# Nanobody substitutions at the surface of an ArsR family regulator

The target was an ArsR family transcriptional regulator, or possibly one domain of it.

Target sequence: MRDLLTLLPETRKRVLRYLCSCRDDDRPRTIQHISKEAKLSFSTVKKIILRELAPKGYVKVYEIGRVKIIVPTEKLKEVCEVLETEQAQ

Starting nanobody (VHH), numbered sequentially rather than by an antibody scheme: QVQLQESGGGLVQAGGSLRLSCAASGYTGPITVMGWYRQAPGKEREFVAAIFSSGYTFYADSVKGRFTISRDNAKNTVYLQMNSLKPEDTAVYYCAAFRYARVRFTIYWGQGTQVTVSS

Backbone model:
Amino acid sequence: MRDLLTLLPETRKRVLRYLCSCRDDDRPRTIQHISKEAKLSFSTVKKIILRELAPKGYVKVYEIGRVKIIVPTEKLKEVCEVLETEQAQ
Amino acid sequence: QVQLQESGGGLVQAGGSLRLSCAASGYTGPITVMGWYRQAPGKEREFVAAIFSSGYTFYADSVKGRFTISRDNAKNTVYLQMNSLKPEDTAVYYCAAFRYARVRFTIYWGQGTQVTVSS
Repeated sequence: MRDLLTLLPETRKRVLRYLCSCRDDDRPRTIQHISKEAKLSFSTVKKIILRELAPKGYVKVYEIGRVKIIVPTEKLKEVCEVLETEQAQ
Repeated sequence: QVQLQESGGGLVQAGGSLRLSCAASGYTGPITVMGWYRQAPGKEREFVAAIFSSGYTFYADSVKGRFTISRDNAKNTVYLQMNSLKPEDTAVYYCAAFRYARVRFTIYWGQGTQVTVSS
């Protein structure tokens, strides 16, 4: 797990760090908001979420009207623990 | 445990206005998004409008420009101002509250309030 996370592109790490940081607040977890906070384009974030994280079970995507709400799963929690340990060192 | 209480429905003539209210109670954490859905007879429930606690709003195309959603965070109450009503707006309007924290996403529904627009 840790070695694979070290090899991830920084773009993926930025999205993952943001999703891991949102554990206890009501901030919107939309593609637009993630794009702003991770400083990545909307299309890049959309691709990472819909083509990579959601199919692998790291997030679930809910729709409220036309807006996609991105909700981390328990599977992502393991990744967050590794990332948080690396940041603390 | 979140309970939603809708009010403000009724009968109105085309071109008229109504204001719906929905108060949320029985919760222990923040309610991220509140909104409205509607269901006409013989049709599926459809999205109308929603508002984030941050003030972000979004609307279905069919109501944009005519309906306005607002929120009183202190009261956890959402409002739907419906102007220029049309017969096709006739439906049961349901309040919805969307709550998420960490890895849980929960949707709460009200019992609905009837809106009837006569021609």

The target site comprised a charged loop around D26 to T30, strands bearing K60, Y62, I64, V67, I69 and V71, and neighboring helical residues. All structures and binding outcomes were computed, and none was tested experimentally.

## CDR3 and CDR2 across the target's loop and strands

After Y100V and R104E in CDR3, the binder was predicted to hold the target more tightly than the starting design, which could not be placed reliably. Binder V100 lay against target R29 and I69, while E104 grazed target V71. Their contributions could not be separated, and both were carried forward.

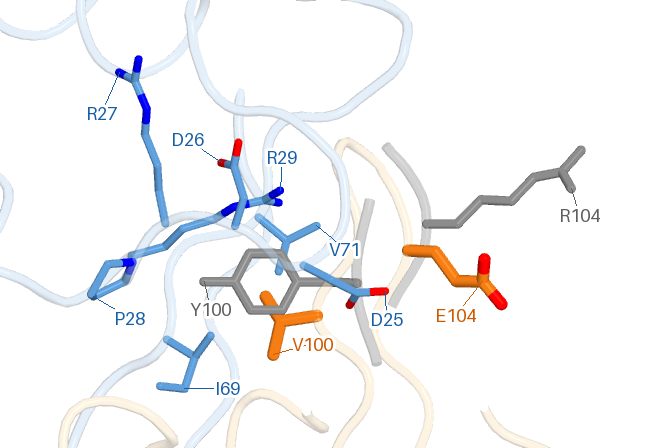
Y100V and R104E near target R29, I69 and V71, with old side chains gray, new ones orange and target residues blue. Dashes in these pictures mark polar contacts in a single prediction; the text follows the consensus of the predictions, so the two can differ.

F52I in CDR2 lowered predicted binding relative to the best design so far. The phenylalanine had rested on target T30 and I69, whereas isoleucine met P28 instead. New contacts from binder P30 and S53 to target D26 did not compensate, suggesting that the ring's reach mattered.

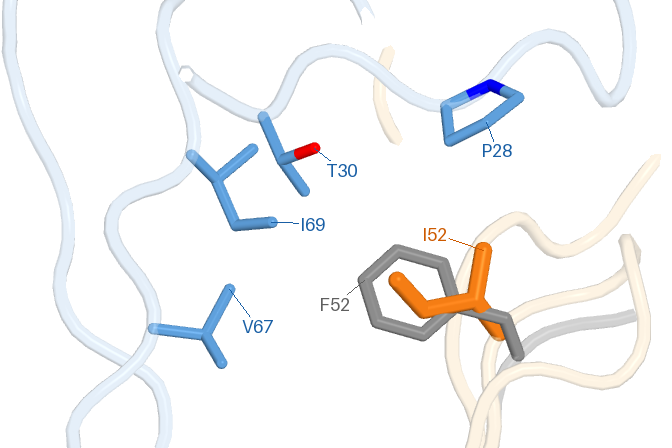
F52I with target P28, T30 and I69.

Predicted binding by the A101E, V103H, F105V mutant resembled that of the best design so far, and, like other ties, it was not retained. In CDR3, H103 hydrogen-bonded to the target P72 backbone, but E101 approached the like-charged target D24. V105 kept only Y62 from the target patch of Y62, I64, I69 and V71 that F105 had covered. Gains and losses may have cancelled.

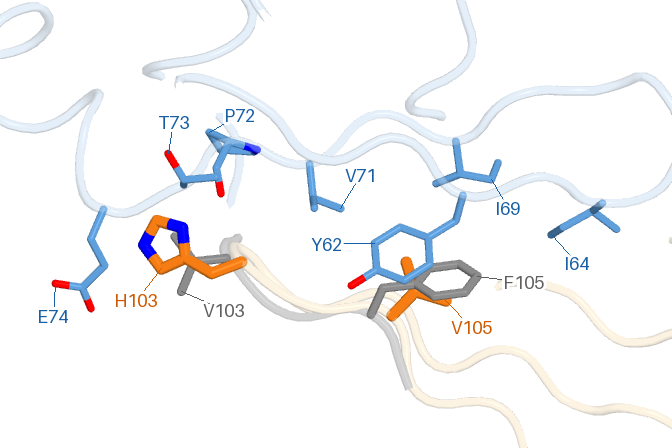
V103H and F105V with target Y62, I64, P72 and E74.

V100I with V103R was likely neutral for binding. Binder I100 kept target I69 but lost R29, while R103 stayed on target T73 and added a salt bridge to E74. Exposed charge pairs often yield little, because water competes for both partners.

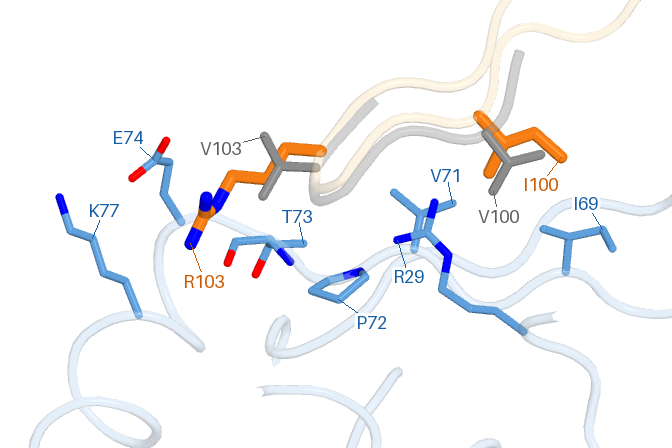
V100I and V103R with target R29, I69 and E74.

F105I, modeled alone, appeared to impair binding. Like valine, isoleucine retained target Y62 but gave up I64, I69 and V71. A short, β-branched side chain probably could not span this hydrophobic patch, a cost that accompanying substitutions may have masked for F105V.

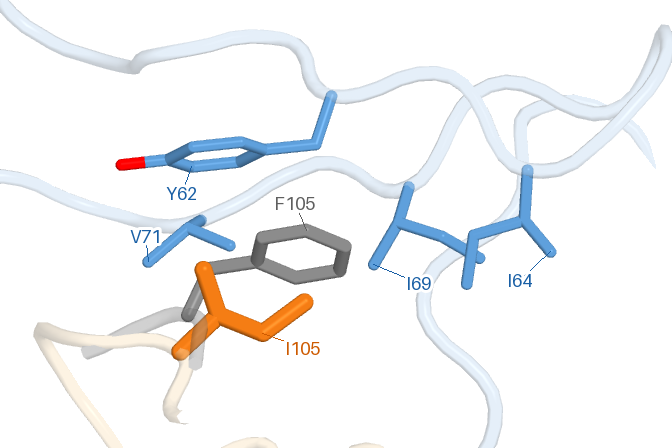
F105I with target Y62, I64, I69 and V71.

After F52N, V103G and F105M, the binder was predicted to hold the target far more loosely than the best design so far. The original residues had engaged target T30, T73 and the hydrophobic patch, but the mutant had no dependable pose, so its contacts could not identify a cause.

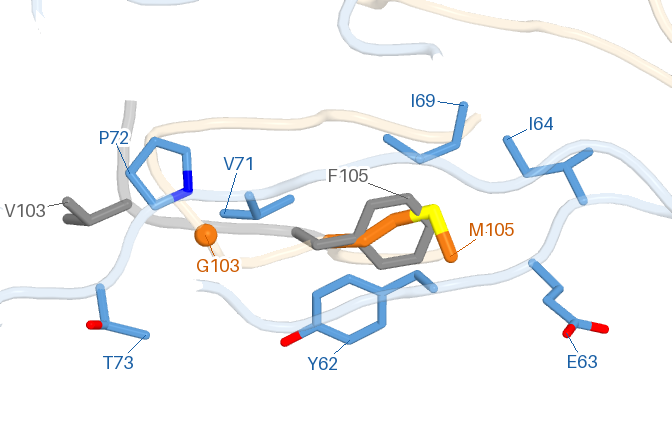
V103G and F105M laid onto the earlier design's pose, near target Y62, I64 and T73.

R99I with F105R in CDR3 sent predicted binding sharply down, again without a reliable pose. Binder R99 had only brushed target D24, whereas F105 had covered nonpolar side chains. Placing a charge on that patch was a plausible cause, though it was not isolated.

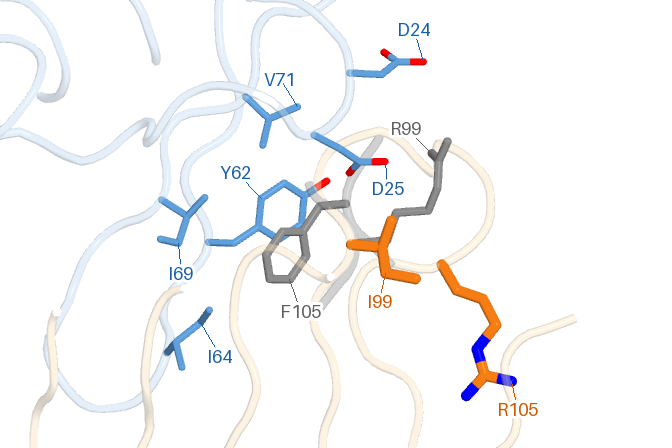
R99I and F105R laid onto the earlier design's pose, near target D24, Y62 and I64.

Computed binding by the F98L mutant trailed far behind that of the best design so far. This CDR3 phenylalanine had pressed against target I64, and with leucine the binder could not be positioned with confidence. Hydrophobicity alone seemed insufficient: the ring may have filled the interface or supported the shape of CDR3.

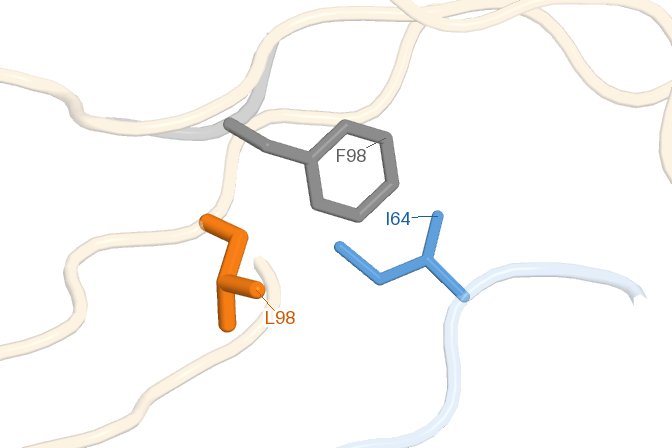
F98L beside target I64.

## The rim of the interface

Y56F in CDR2 was likely neutral for binding. Either ring only skimmed target Q32, so the hydroxyl apparently contributed little in this pose.

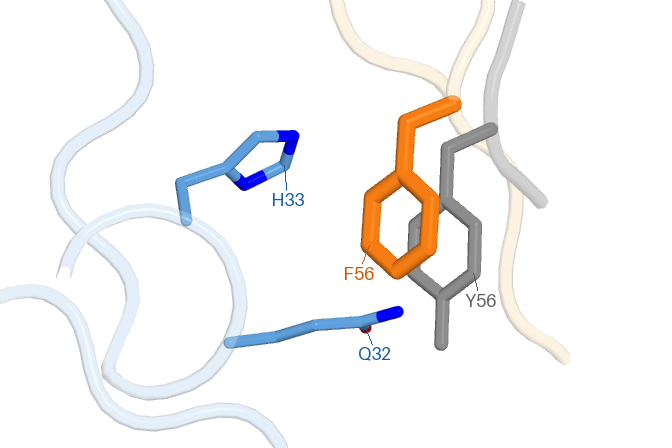
Y56F with target Q32 and H33.

A101H and V103R, modeled together, appeared to leave binding unaffected. Binder position 101 exchanged its backbone hydrogen bond to target R29 for a glancing contact with D26. R103 again formed a salt bridge with target E74, and again the mutant showed no net benefit.

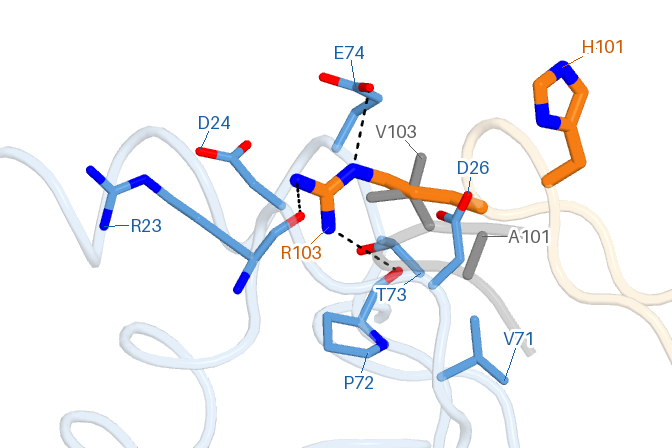
A101H and V103R with target D26, T73 and E74.

After R102S in CDR3, the binder was expected to hold the target about as tightly as the best design so far. Hydrogen bonds from the R102 backbone to target D24 and R29 gave way to light contacts, suggesting that neither they nor the arginine's charge were essential.

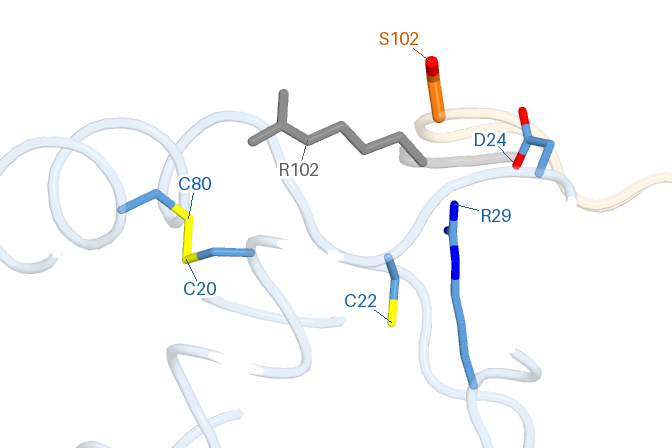
R102S with target D24 and R29.

## CDR1 and its neighbors at the charged loop

T32R in CDR1 with V103G brought predicted binding down. Binder T32 had scarcely reached target D25; R32 lay against target R27 and P28, placing positive charges close together. G103 gave up close contact with target T73, and the pose shifted, separating binder F105 from target I69 and breaking the bond from A101 to target R29. Either repulsion or the shift could have contributed.

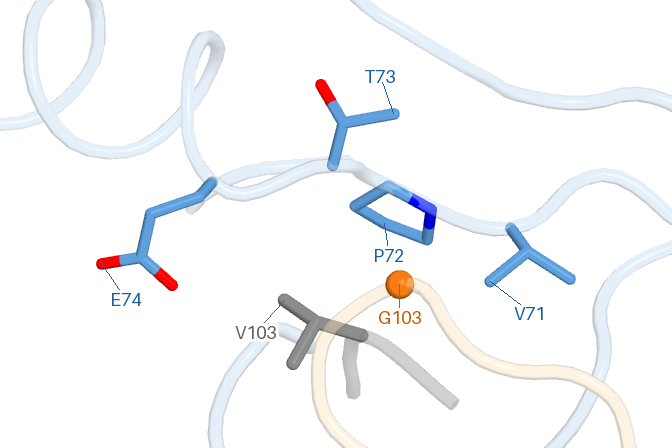
V103G with target V71, P72, T73 and E74.

Predicted binding by the T32Y mutant surpassed that of the best design so far. Where threonine had made little contact, tyrosine lay along target D25, R27 and P28 and hydrogen-bonded to the backbone of R27 and R29. The binder V100 backbone also gained a bond to target D25. A large, uncharged side chain able to form hydrogen bonds probably suited this loop of mixed charge, and T32Y was retained.

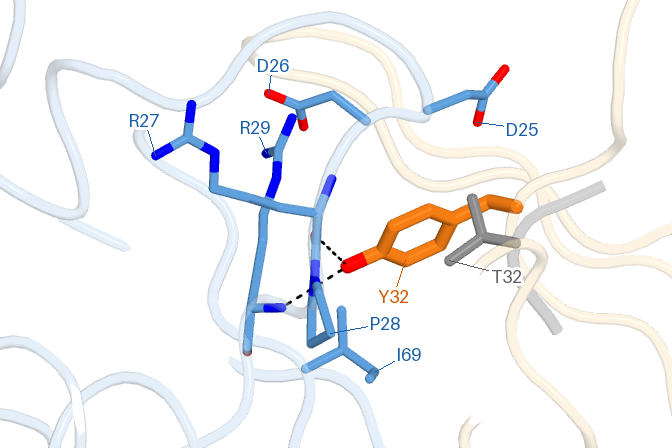
T32Y with target D25, R27, P28 and R29.

S53Y in CDR2 with F105W was likely detrimental to binding. Binder Y53 reached target D26, where serine had made no lasting contact, while W105 kept target Y62, I64 and I69 but lost V71. Hydrogen bonds from binder Y27, V100 and A101 to the target loop were also lost, perhaps because the added bulk disturbed the fit.

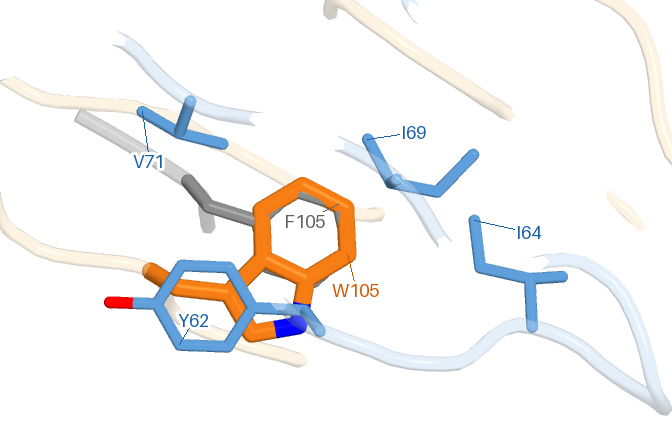
F105W with target Y62, I64, I69 and V71.

V100H, modeled alone, appeared to impair binding severely. Histidine hydrogen-bonded to target R29 and touched V71, but valine's backbone bonds to target D25 disappeared. Binder Y27 and R99 also lost their hydrogen bond and salt bridge to that aspartate. Since isoleucine had been tolerated in an earlier pair, the position seemed to prefer a compact aliphatic residue.

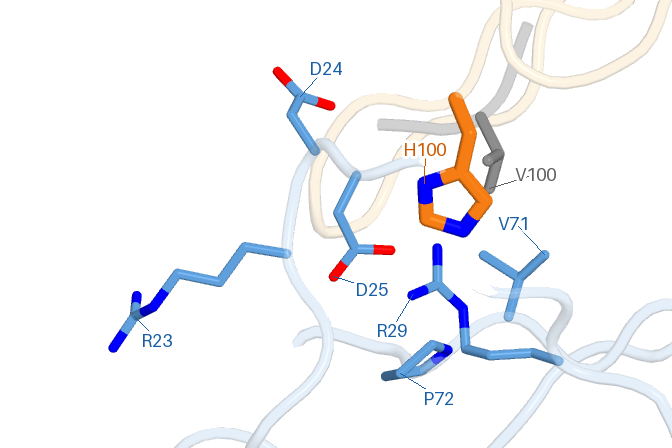
V100H with target D25, R29 and V71.

## The strand face and its borders

After V33I, V103G and F105M, the binder was predicted to hold the target more tightly than the best design so far, and all three were carried forward. In a shifted pose, I33 in CDR1 extended valine's contact with target I64 to I69. M105 relinquished target I69 and V71, kept Y62 and I64, and bonded to Y62 through its own backbone. G103 made only light contacts, binder E104 gained a salt bridge to target K60, and some CDR1 contacts with the target loop were lost.

V103G and F105M had both appeared in poorer mutants, so their effects probably depended on context. I33 may have compensated by covering target I69, but no mutant isolated it.

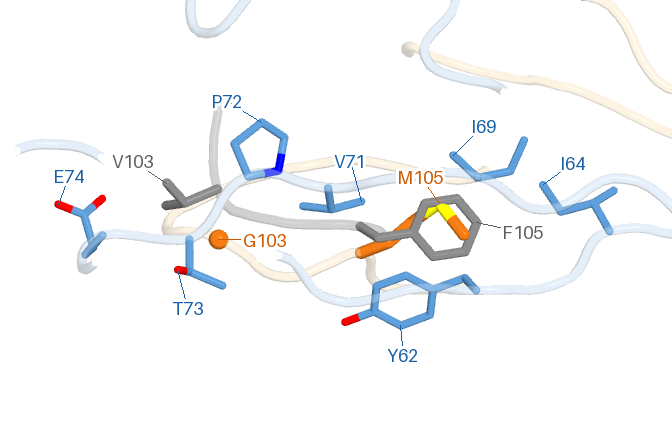
V103G and F105M with target Y62, I64, V71 and T73.

M105V drove predicted binding steeply down. Valine preserved the backbone bond and packing with target Y62 but no longer reached I64. Binder Y32 also lost its bond to target R29, and Y56 left target H33. As with F105I, insufficient reach was a likely explanation.

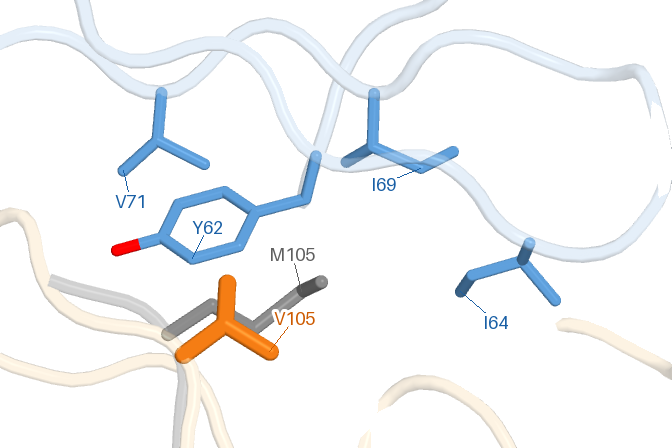
M105V with target Y62 and I64.

Computed binding by the Y32R, S53D, F58Y mutant trailed that of the best design so far. Binder R32 gained a salt bridge to target D26, but sat near the positive R27 and lacked tyrosine's bonds to the loop backbone. In CDR2, S53 had by then formed a hydrogen bond to target D26, which aspartate lost, possibly through repulsion. Y58 kept target V67 but not I64. Any of these changes could have contributed.

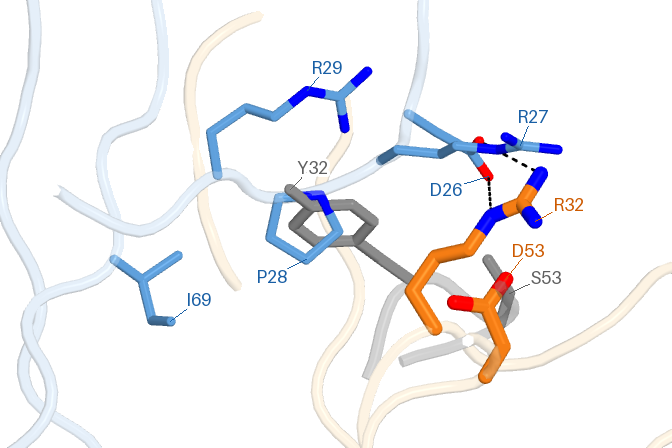
Y32R and S53D with target D26, R27 and R29.

I33V with the CDR2 substitutions A50L and Y56R was likely very detrimental to binding. Binder L50 pressed on target I64, which alanine had only grazed, while binder V33, F47 and F58 all lost contact with it, suggesting that leucine crowded them out. V33 met target P28 and missed I69, and R56 traded tyrosine's packing on target P28 and H33 for a faint contact with Q32. Individual effects remained unresolved.

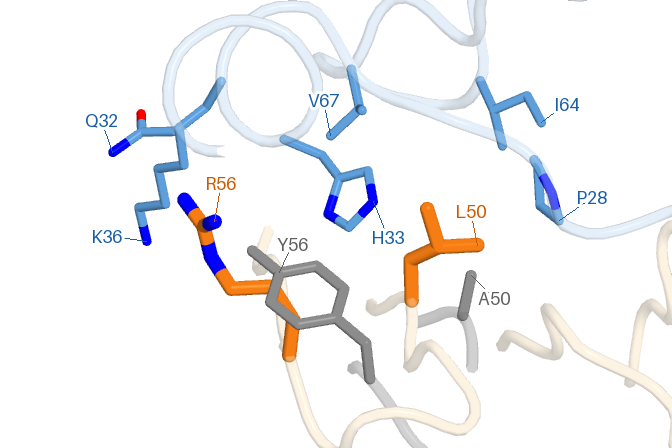
A50L and Y56R with target P28, Q32, H33 and I64.

## The interface as a whole

The best design overall carried T32Y, V33I, Y100V, V103G, R104E and F105M. It was predicted to bind far better than the starting design, with moderate confidence in the modeled interface.

Final sequence: QVQLQESGGGLVQAGGSLRLSCAASGYTGPIYIMGWYRQAPGKEREFVAAIFSSGYTFYADSVKGRFTISRDNAKNTVYLQMNSLKPEDTAVYYCAAFRVARGEMTIYWGQGTQVTVSS

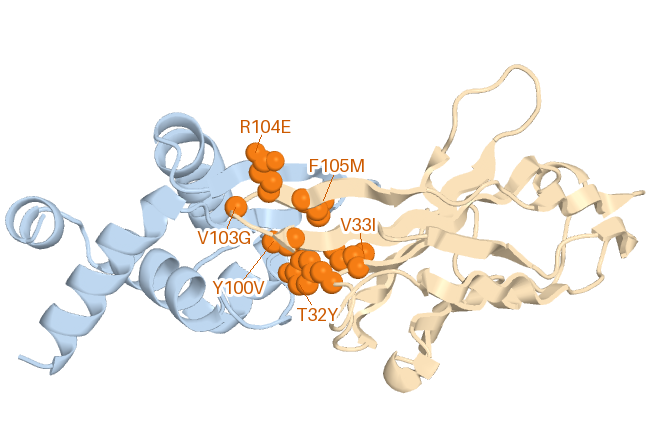
The final complex, with the target pale blue, the binder pale orange and side chains that differ from the start as orange spheres.

The predictions favored broad hydrophobic coverage of the target's strands. Binder I33, framework F47, F58, F98 and M105 surrounded target I64, and F52 linked target P28 and T30 with I69. Aromatic rings were preferred at binder positions 52 and 98, and position 105 generally did best with the reach of methionine or phenylalanine. They also favored a compact aliphatic residue at binder position 100 and, facing the charged loop, uncharged hydrogen-bonding residues, most clearly Y32. Binder S53 and E104 paired with target D26 and K60, although neither was tested alone.

The models argued against β-branched residues at binder position 105 and histidine at 100. On the weaker evidence of combined substitutions, they also disfavored arginine at 32, 56 or 105, aspartate at 53, and extra bulk at 50 or 53. Mutants that added a salt bridge to target E74 offered no predicted gain.